The target is a DUF4176 domain-containing protein from unclassified Sarcina.

Target sequence: MGNRMRFHGLLPIGSVVRIGDVKKRLLIIGRVQRKAGEEDLHDYCSVPFPEGYLDGDHLIFHDHSDITYICRVGYINDAEMDLQRRLEAFLQEKKG

Starting nanobody, numbered sequentially along the chain: QVQLVESGGGLVQAGGSLRLSCAASGFTFKLHGMRWYRQAPGKEREWVAAISSVLGETYYADSVKGRFTISRDNAKNTVYLQMNSLKPEDTAVYYCNVRKLSEDLTMSRYWGQGTQVTVSA

Predicted starting complex, target first:
């Protein structure tokens, strides 16, 4: 299971994280996202916290392996767990 | 300036082993996940393995699972790829990679020059 091949337990949307050595916090707003004009799938699409969504040029696409600190885990319910299973199935199909 | 320098490539018989190294500088190595990619002639660059910054969790492409091992030495700012049971289809230029978020929130990819691995039948 390589990069993104073990996407069990992706953080839910609404999670707040830091990546790399940058102190600015990011809010996760999407999972399994492709930046426009790129072929690579990323685990997460985030926006600056607390500013939120500004425009498409301020979206940050990153992976779980980039996260250095989890400030807050977002809301989890049955609907989120169902989506996690669907995302896992989608990623497994893409890997073949 | 971010610098990544791969080494350890060469010619090896099928079934053999090689260990690649990637020396990193110009960023806080221990806080960044590191990745290996490879590119065979006429093919697109493909991801091979990754290791996370904090927990050191490792991830592999299906084609290399059980044969390749990624590791890191934060004291030496170096990431490694141990390649065992090599096959001719592993022949490629191998690249080290880091993705770094800047203070102005721009995510950039940085690549080394690559090291050639050739596996003969």
């Amino acid at each position: 299971m390589g990069n993104r091949m073990r996407f069990h337990g992706l953080l839910p949307i609404g999670s707040v994280v830091r990546i790399g050595d940058v102190k600015k916090r990011l809010l996760i707003i999407g999972r399994v996202q492709r930046k426009a004009g790129e072929e690579d799938l990323h685990d997460y699409c985030s926006v600056p916290f607390p500013e939120g969504y500004l425009d498409g040029d301020h979206l940050i696409f990153h992976d779980h392996s980039d996260i250095t600190y989890i400030c807050r885990v977002g809301y989890i319910n049955d609907a989120e767990m169902d989506l996690q299973r669907r995302l896992e199935a989608f990623l497994q199909e893409k890997k073949g | 300036q971010v610098q990544l320098v791969e080494s350890g490539g060469g010619l090896v018989q099928a079934g053999g082993s090689l260990r690649l190294s990637c020396a990193a500088s110009g960023f806080t190595f221990k806080l960044h996940g590191m990745r290996w990619y490879r590119q065979a002639p006429g093919k697109e660059r493909e991801w091979v393995a990754a290791i996370s910054s904090v927990l050191g969790e490792t991830y592999y492409a299906d084609s290399v699972k059980g044969r390749f091992t990624i590791s890191r030495d934060n004291a030496k700012n170096t990431v490694y790829l141990q390649m065992n049971s090599l096959k001719p289809e592993d022949t490629a230029v191998y690249y080290c990679n880091v993705r770094k978020l800047s203070e102005d929130l721009t995510m950039s990819r940085y690549w080394g020059q690559g090291t050639q691995v050739t596996v003969s039948a």

All structures and outcomes here are computed predictions, not measurements.

If p.Leu105Trp were made in CDR3, binding would be predicted to suffer. The binder's Leu105 rests against target Lys24, Pro48 and Ile60, and with tryptophan there the nanobody cannot be placed reliably. The indole may be too bulky for this patch. The starting design remains the current lead.

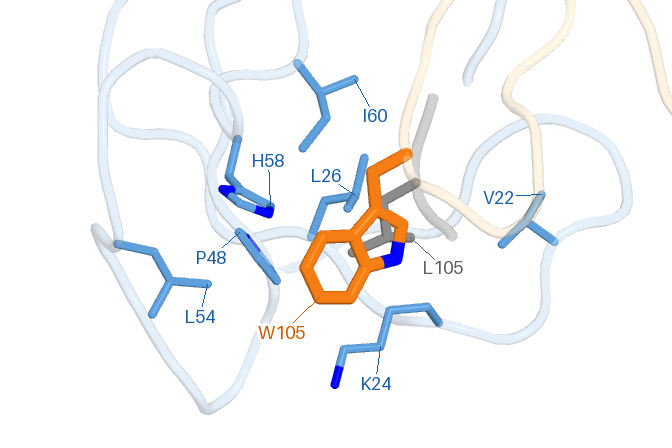
Close-up of p.Leu105Trp, with the old side chain gray, the new one orange and target residues, including Lys24, Pro48 and Ile60, blue. The close-ups each come from a single predicted structure, whose polar contacts are dashed; a bond that most other predictions lack is treated as absent in the text.

Under p.Thr28Arg and p.Ser53Gly, predicted affinity goes down. In CDR1, Thr28 hydrogen-bonds to target Asp21; arginine still touches that residue but loses the bond and forms no salt bridge. In CDR2, Ser53 grazes target Ser65, Ile67 and Thr68, while glycine reaches only Ser65. Either the lost bond or a looser loop could be responsible.

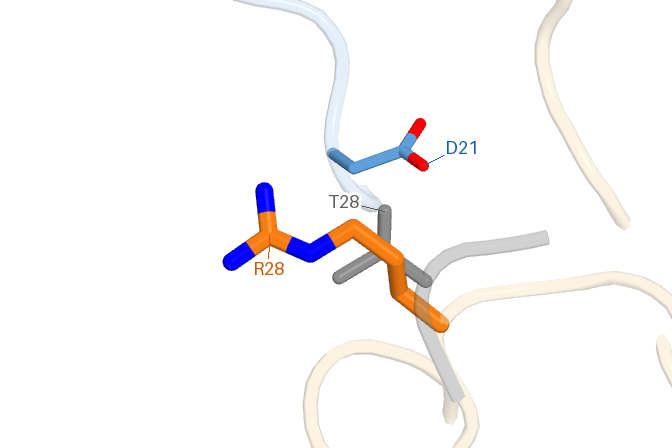
The p.Thr28Arg mutation beside target Asp21.

In silico, the variant with p.Leu31Ala and p.His32Tyr is on par with the current lead. Shortening CDR1 residue 31 trades target Thr68 for Gly20 while keeping Asp21, and Tyr32 adds a hydrogen bond to Asp21. The binder's Arg99 and Met107 also pick up target His42 and His62, respectively. The added contacts bring no net benefit, and neither mutation is kept.

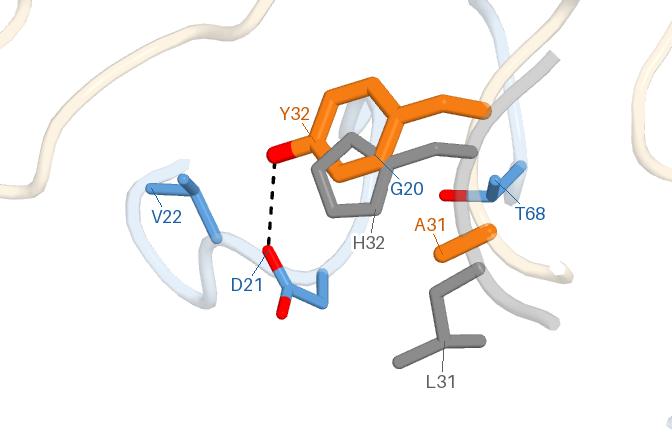
The p.Leu31Ala and p.His32Tyr mutations with target Gly20, Asp21, Val22 and Thr68.

The binder with p.Arg35Ser and p.Glu57Asp is a weaker predicted hit than the current lead. Its Arg35 forms salt bridges with target Asp63 and Asp66 and a hydrogen bond with Ser65, all lost with the short, neutral serine. CDR2 residue 57 gives up only a faint touch on target His64. Losing the arginine is the likelier cause, though this step does not separate the two.

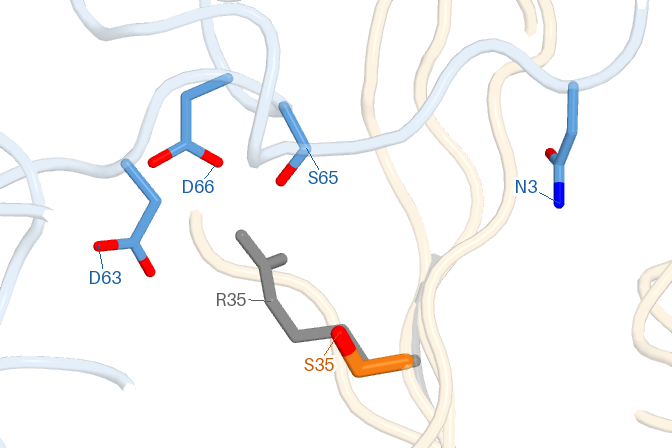
The p.Arg35Ser mutation with target Asp63, Ser65 and Asp66.

The p.Tyr59Trp variant is expected to keep roughly the affinity of the current lead. Tyr59 in CDR2 has no stable partner, whereas tryptophan lies against target His64 and Ser65, and the binder's Met107 gains target His62. The extra contact apparently adds little, and the mutation is set aside.

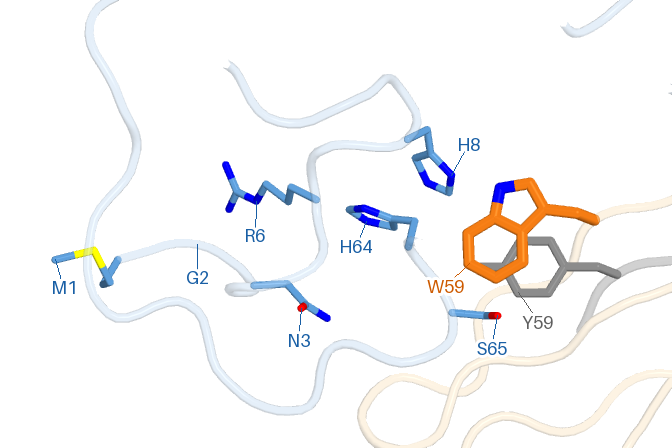
The p.Tyr59Trp mutation with target His64, Ser65 and several N-terminal residues.

If p.Arg35Lys and p.Leu101Val were made, modelled binding would be severely compromised. No trustworthy arrangement of the complex emerges. Lysine keeps the charge of the binder's Arg35 but lacks the broad guanidinium group that engages target Asp63, Ser65 and Asp66. Valine is shorter than CDR3's Leu101, which covers target Ile19 and Val22. Either seemingly conservative change could undermine an anchor.

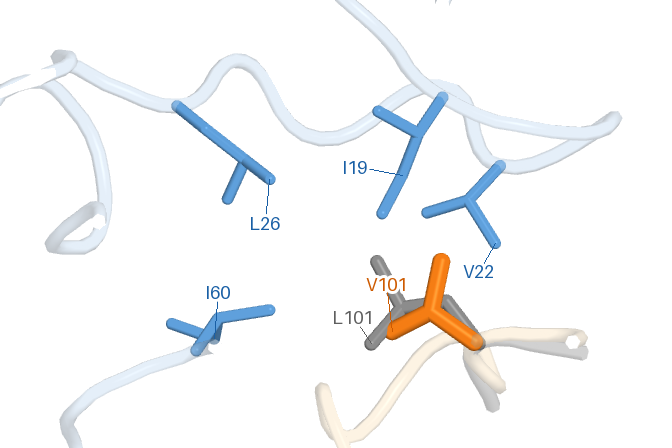
The p.Leu101Val mutation with target Ile19, Val22, Leu26 and Ile60.

Under p.Ala50Val and p.Tyr59Arg, computed affinity falls. Neither CDR2 position holds a lasting contact beforehand. Afterward the binder sits differently, with Val50 brushing target Ser65 and Arg59 hydrogen-bonding to the backbone of target Gly96. A bond to the very end of the chain may be poor compensation for the displacement.

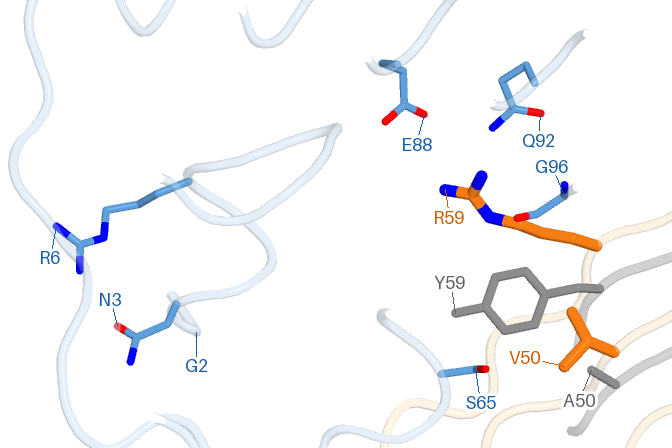
The p.Ala50Val and p.Tyr59Arg mutations with target residues including Ser65 and Gly96.

In silico, the p.Leu105Arg variant's affinity declines relative to the current lead. Arginine keeps target Lys24 and Pro48 and gains a salt bridge to Glu51, while the binder's Met107 picks up target Ile19. However, residue 105 loses target Ile60 and brings a positive charge close to Lys24. Together with the tryptophan result, this suggests a site suited to a medium-sized aliphatic side chain.

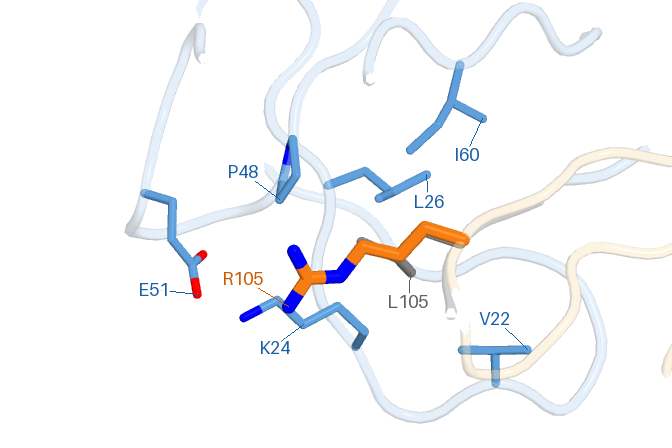
The p.Leu105Arg mutation with target Lys24, Pro48, Glu51 and Ile60.

The binder with p.Leu31Ala and p.Arg109Ser is a stronger predicted hit and becomes the current lead. Ala31 again settles against target Gly20 and Asp21, while CDR3 residue 109 gives up its salt bridge to target Asp40. The binder repositions: its Tyr59 meets target Arg4, its Arg99 gains target His42 but loses the bridge to Asp66, and its His32 leaves target Asp21. Binder Glu44 also approaches the like-charged target Glu39. These mixed changes do not readily explain the gain, and neither mutation can take sole credit.

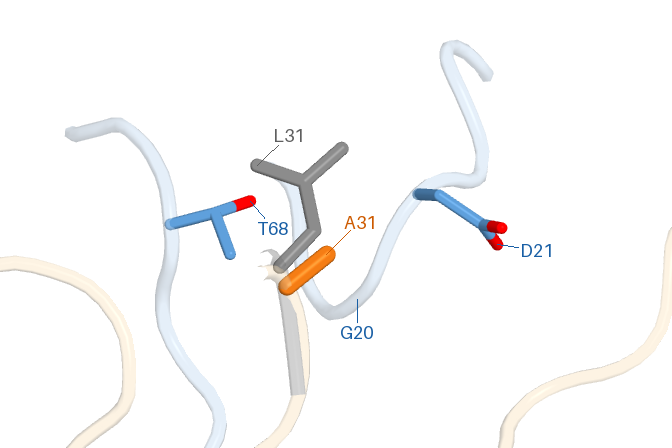
The p.Leu31Ala mutation with target Gly20, Asp21 and Thr68.

The variant with p.Leu101Pro and p.Leu105Pro is expected to lose a great deal of affinity. In the current lead, Leu101 covers target Ile19 and Val22, and Leu105 covers target Lys24 and Pro48. With two prolines, no dependable binding mode is found. They probably both remove hydrophobic contact and distort the CDR3 backbone.

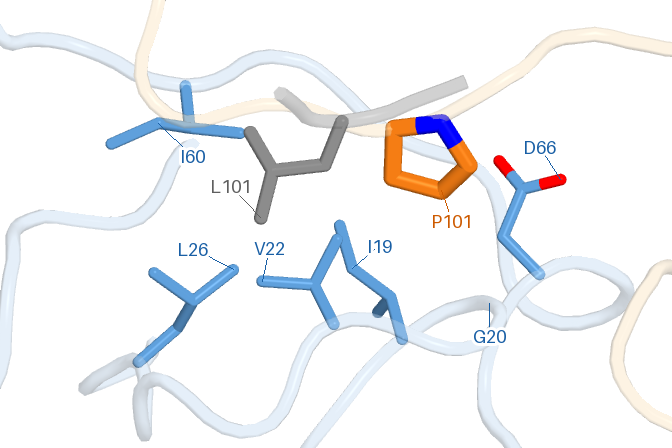
The p.Leu101Pro mutation with target residues including Ile19, Val22 and Leu26.

If p.Tyr59Thr and p.Met107Tyr were made, predicted binding would be much weaker. Residue 59 loses its contacts with target Asn3 and Arg4. In CDR3, Met107 lies on target Ile19 and Ile60; tyrosine trades Ile60 for Phe61 and His62 and hydrogen-bonds to Asp66. The binder shifts, its Ser53 gaining bonds to the backbone of target Ser65 and its Arg99 losing one to that of target Phe61. The larger ring may push the interface out of register, but its effect is not isolated.

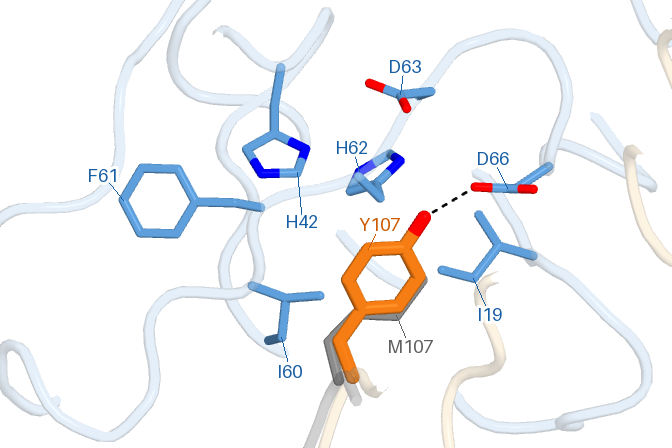
The p.Met107Tyr mutation with target residues including Ile19, Ile60, Phe61, His62 and Asp66.

Under p.Ala31Leu and p.Ser102Ile, modelled affinity drops. The restored Leu31 exchanges target Gly20 for Thr68, and CDR3 residue 102 loses its light touch on target Val22. The binder's His32 regains target Asp21 and its Leu101 reaches target Leu26, without rescuing the variant. The result fits a preference for alanine at 31, although the isoleucine could equally be at fault.

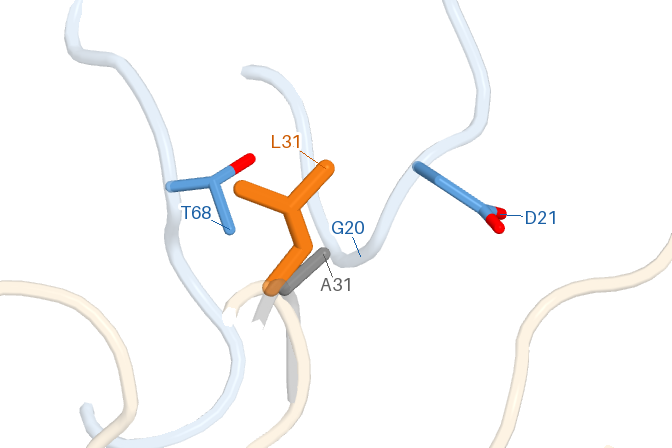
The p.Ala31Leu mutation with target Gly20, Asp21 and Thr68.

In silico, the p.Ser52Thr variant's affinity falls below that of the current lead. Both side chains at this CDR2 position sit against target Ser65. Elsewhere, binder Tyr59 loses target Arg4, and binder Glu44 moves away from target Glu39. The contacts give no clear explanation, though the added methyl group may fit poorly so close to the target.

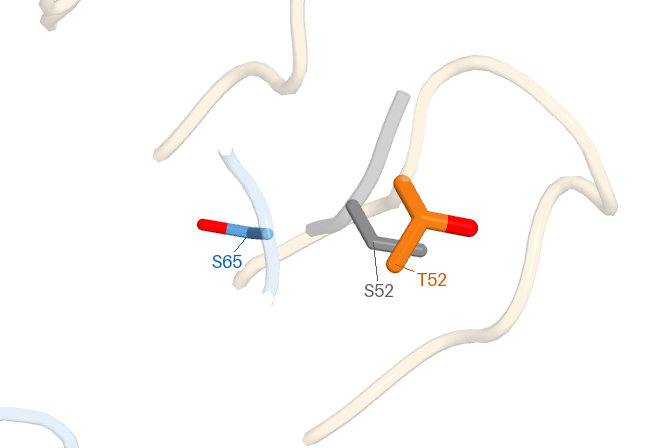
The p.Ser52Thr mutation beside target Ser65.

The binder with p.Glu103Ser is predicted to be a comparable hit to the current lead. Glu103 in CDR3 only skims target Val22, and serine makes no persistent contact; binder Tyr59 also loses target Arg4. Position 103 appears peripheral, and the mutation is not carried forward.

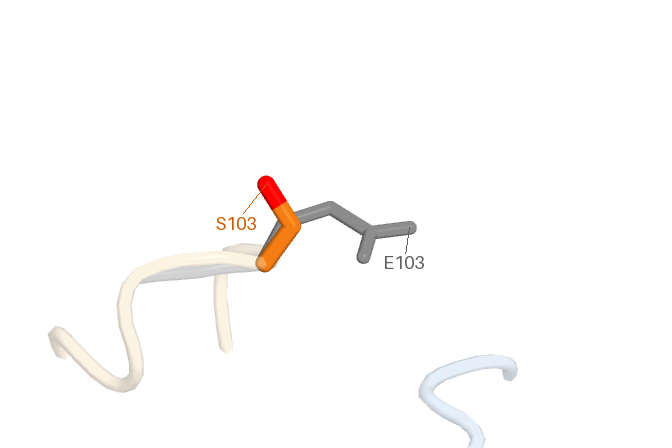
The p.Glu103Ser mutation, with no target residue near enough to draw.

The p.Ser53Ala variant is expected to gain affinity, and it becomes the current lead. Serine only brushes target Ser65, Ile67 and Thr68, whereas the backbone of Ala53 hydrogen-bonds to the backbone of target Ser65. Removing the hydroxyl plausibly lets CDR2 settle against the target, without the extra flexibility of the glycine tried earlier.

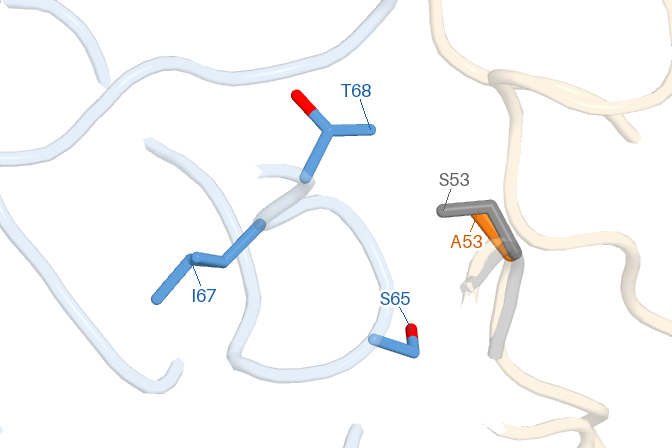
The p.Ser53Ala mutation with target Ser65, Ile67 and Thr68.

If p.Gly33Ala and p.Leu55Gly were made, binding would be predicted to improve, so both are kept. In CDR1, alanine turns a marginal touch on target Ser65 into close packing, while CDR2 residue 55 has no stable contact in either form. The binder's Arg35 regains its hydrogen bond to Ser65, Leu105 takes over target Ile60 from Met107, and binder Glu44 moves away from target Glu39. The new methyl may fill a small gap, but Gly55 could also help by reshaping its loop.

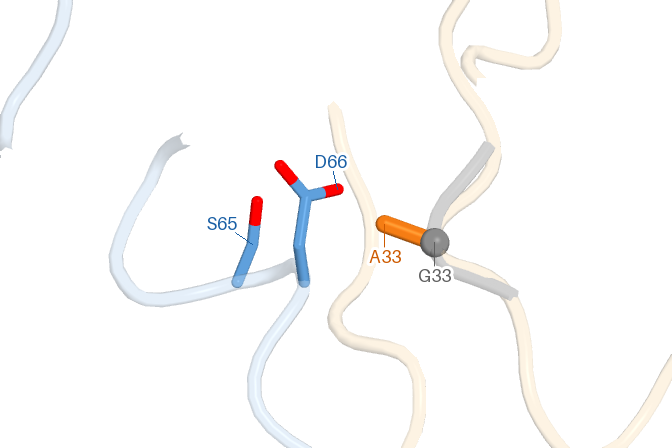
The p.Gly33Ala mutation with target Ser65 and Asp66.

The best design overall carries p.Leu31Ala, p.Gly33Ala, p.Ser53Ala, p.Leu55Gly and p.Arg109Ser. Its interface is modelled with confidence, and its predicted binding is far better than that of the starting nanobody.

Final sequence: QVQLVESGGGLVQAGGSLRLSCAASGFTFKAHAMRWYRQAPGKEREWVAAISAVGGETYYADSVKGRFTISRDNAKNTVYLQMNSLKPEDTAVYYCNVRKLSEDLTMSSYWGQGTQVTVSA

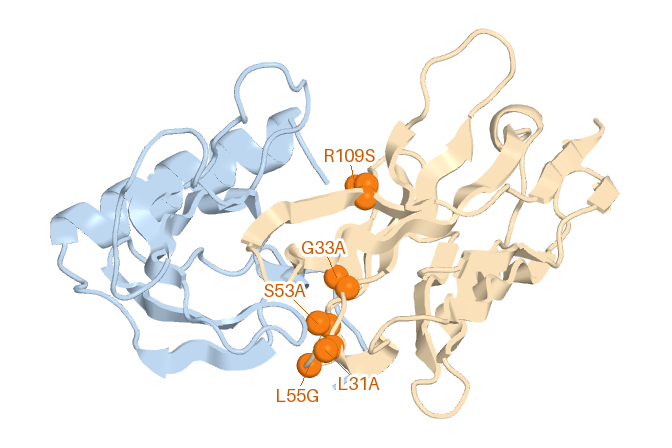
The whole final complex, with the target pale blue, the binder pale orange and side chains that differ from the start as orange spheres.

Against this target, the predictions favor a binder that combines polar anchors with aliphatic packing. The best design keeps Arg35 facing target Asp63, Ser65 and Asp66, Arg99 bonded to the backbone of target Phe61, and Thr28 bonded to target Asp21. Its Leu101, Leu105 and Met107 cover the largely hydrophobic surface formed by target Ile19, Val22, Pro48 and Ile60, with the evidence for leucine most direct at 105. Small side chains are favored where the loops approach closely: Ala33, Ser52 and Ala53 around target Ser65, and Ala31 against target Gly20 and Asp21. Of those four, only positions 52 and 53 are tested alone.

The predictions disfavor tryptophan or arginine at 105 and threonine at 52. From paired mutations, they also caution against replacing Arg35, shortening Leu101, putting tyrosine at 107 or swapping the CDR3 leucines for prolines. A salt bridge is not enough reason to choose a residue: predicted binding falls when one is added at 105, and rises in the step that removes the one at 109.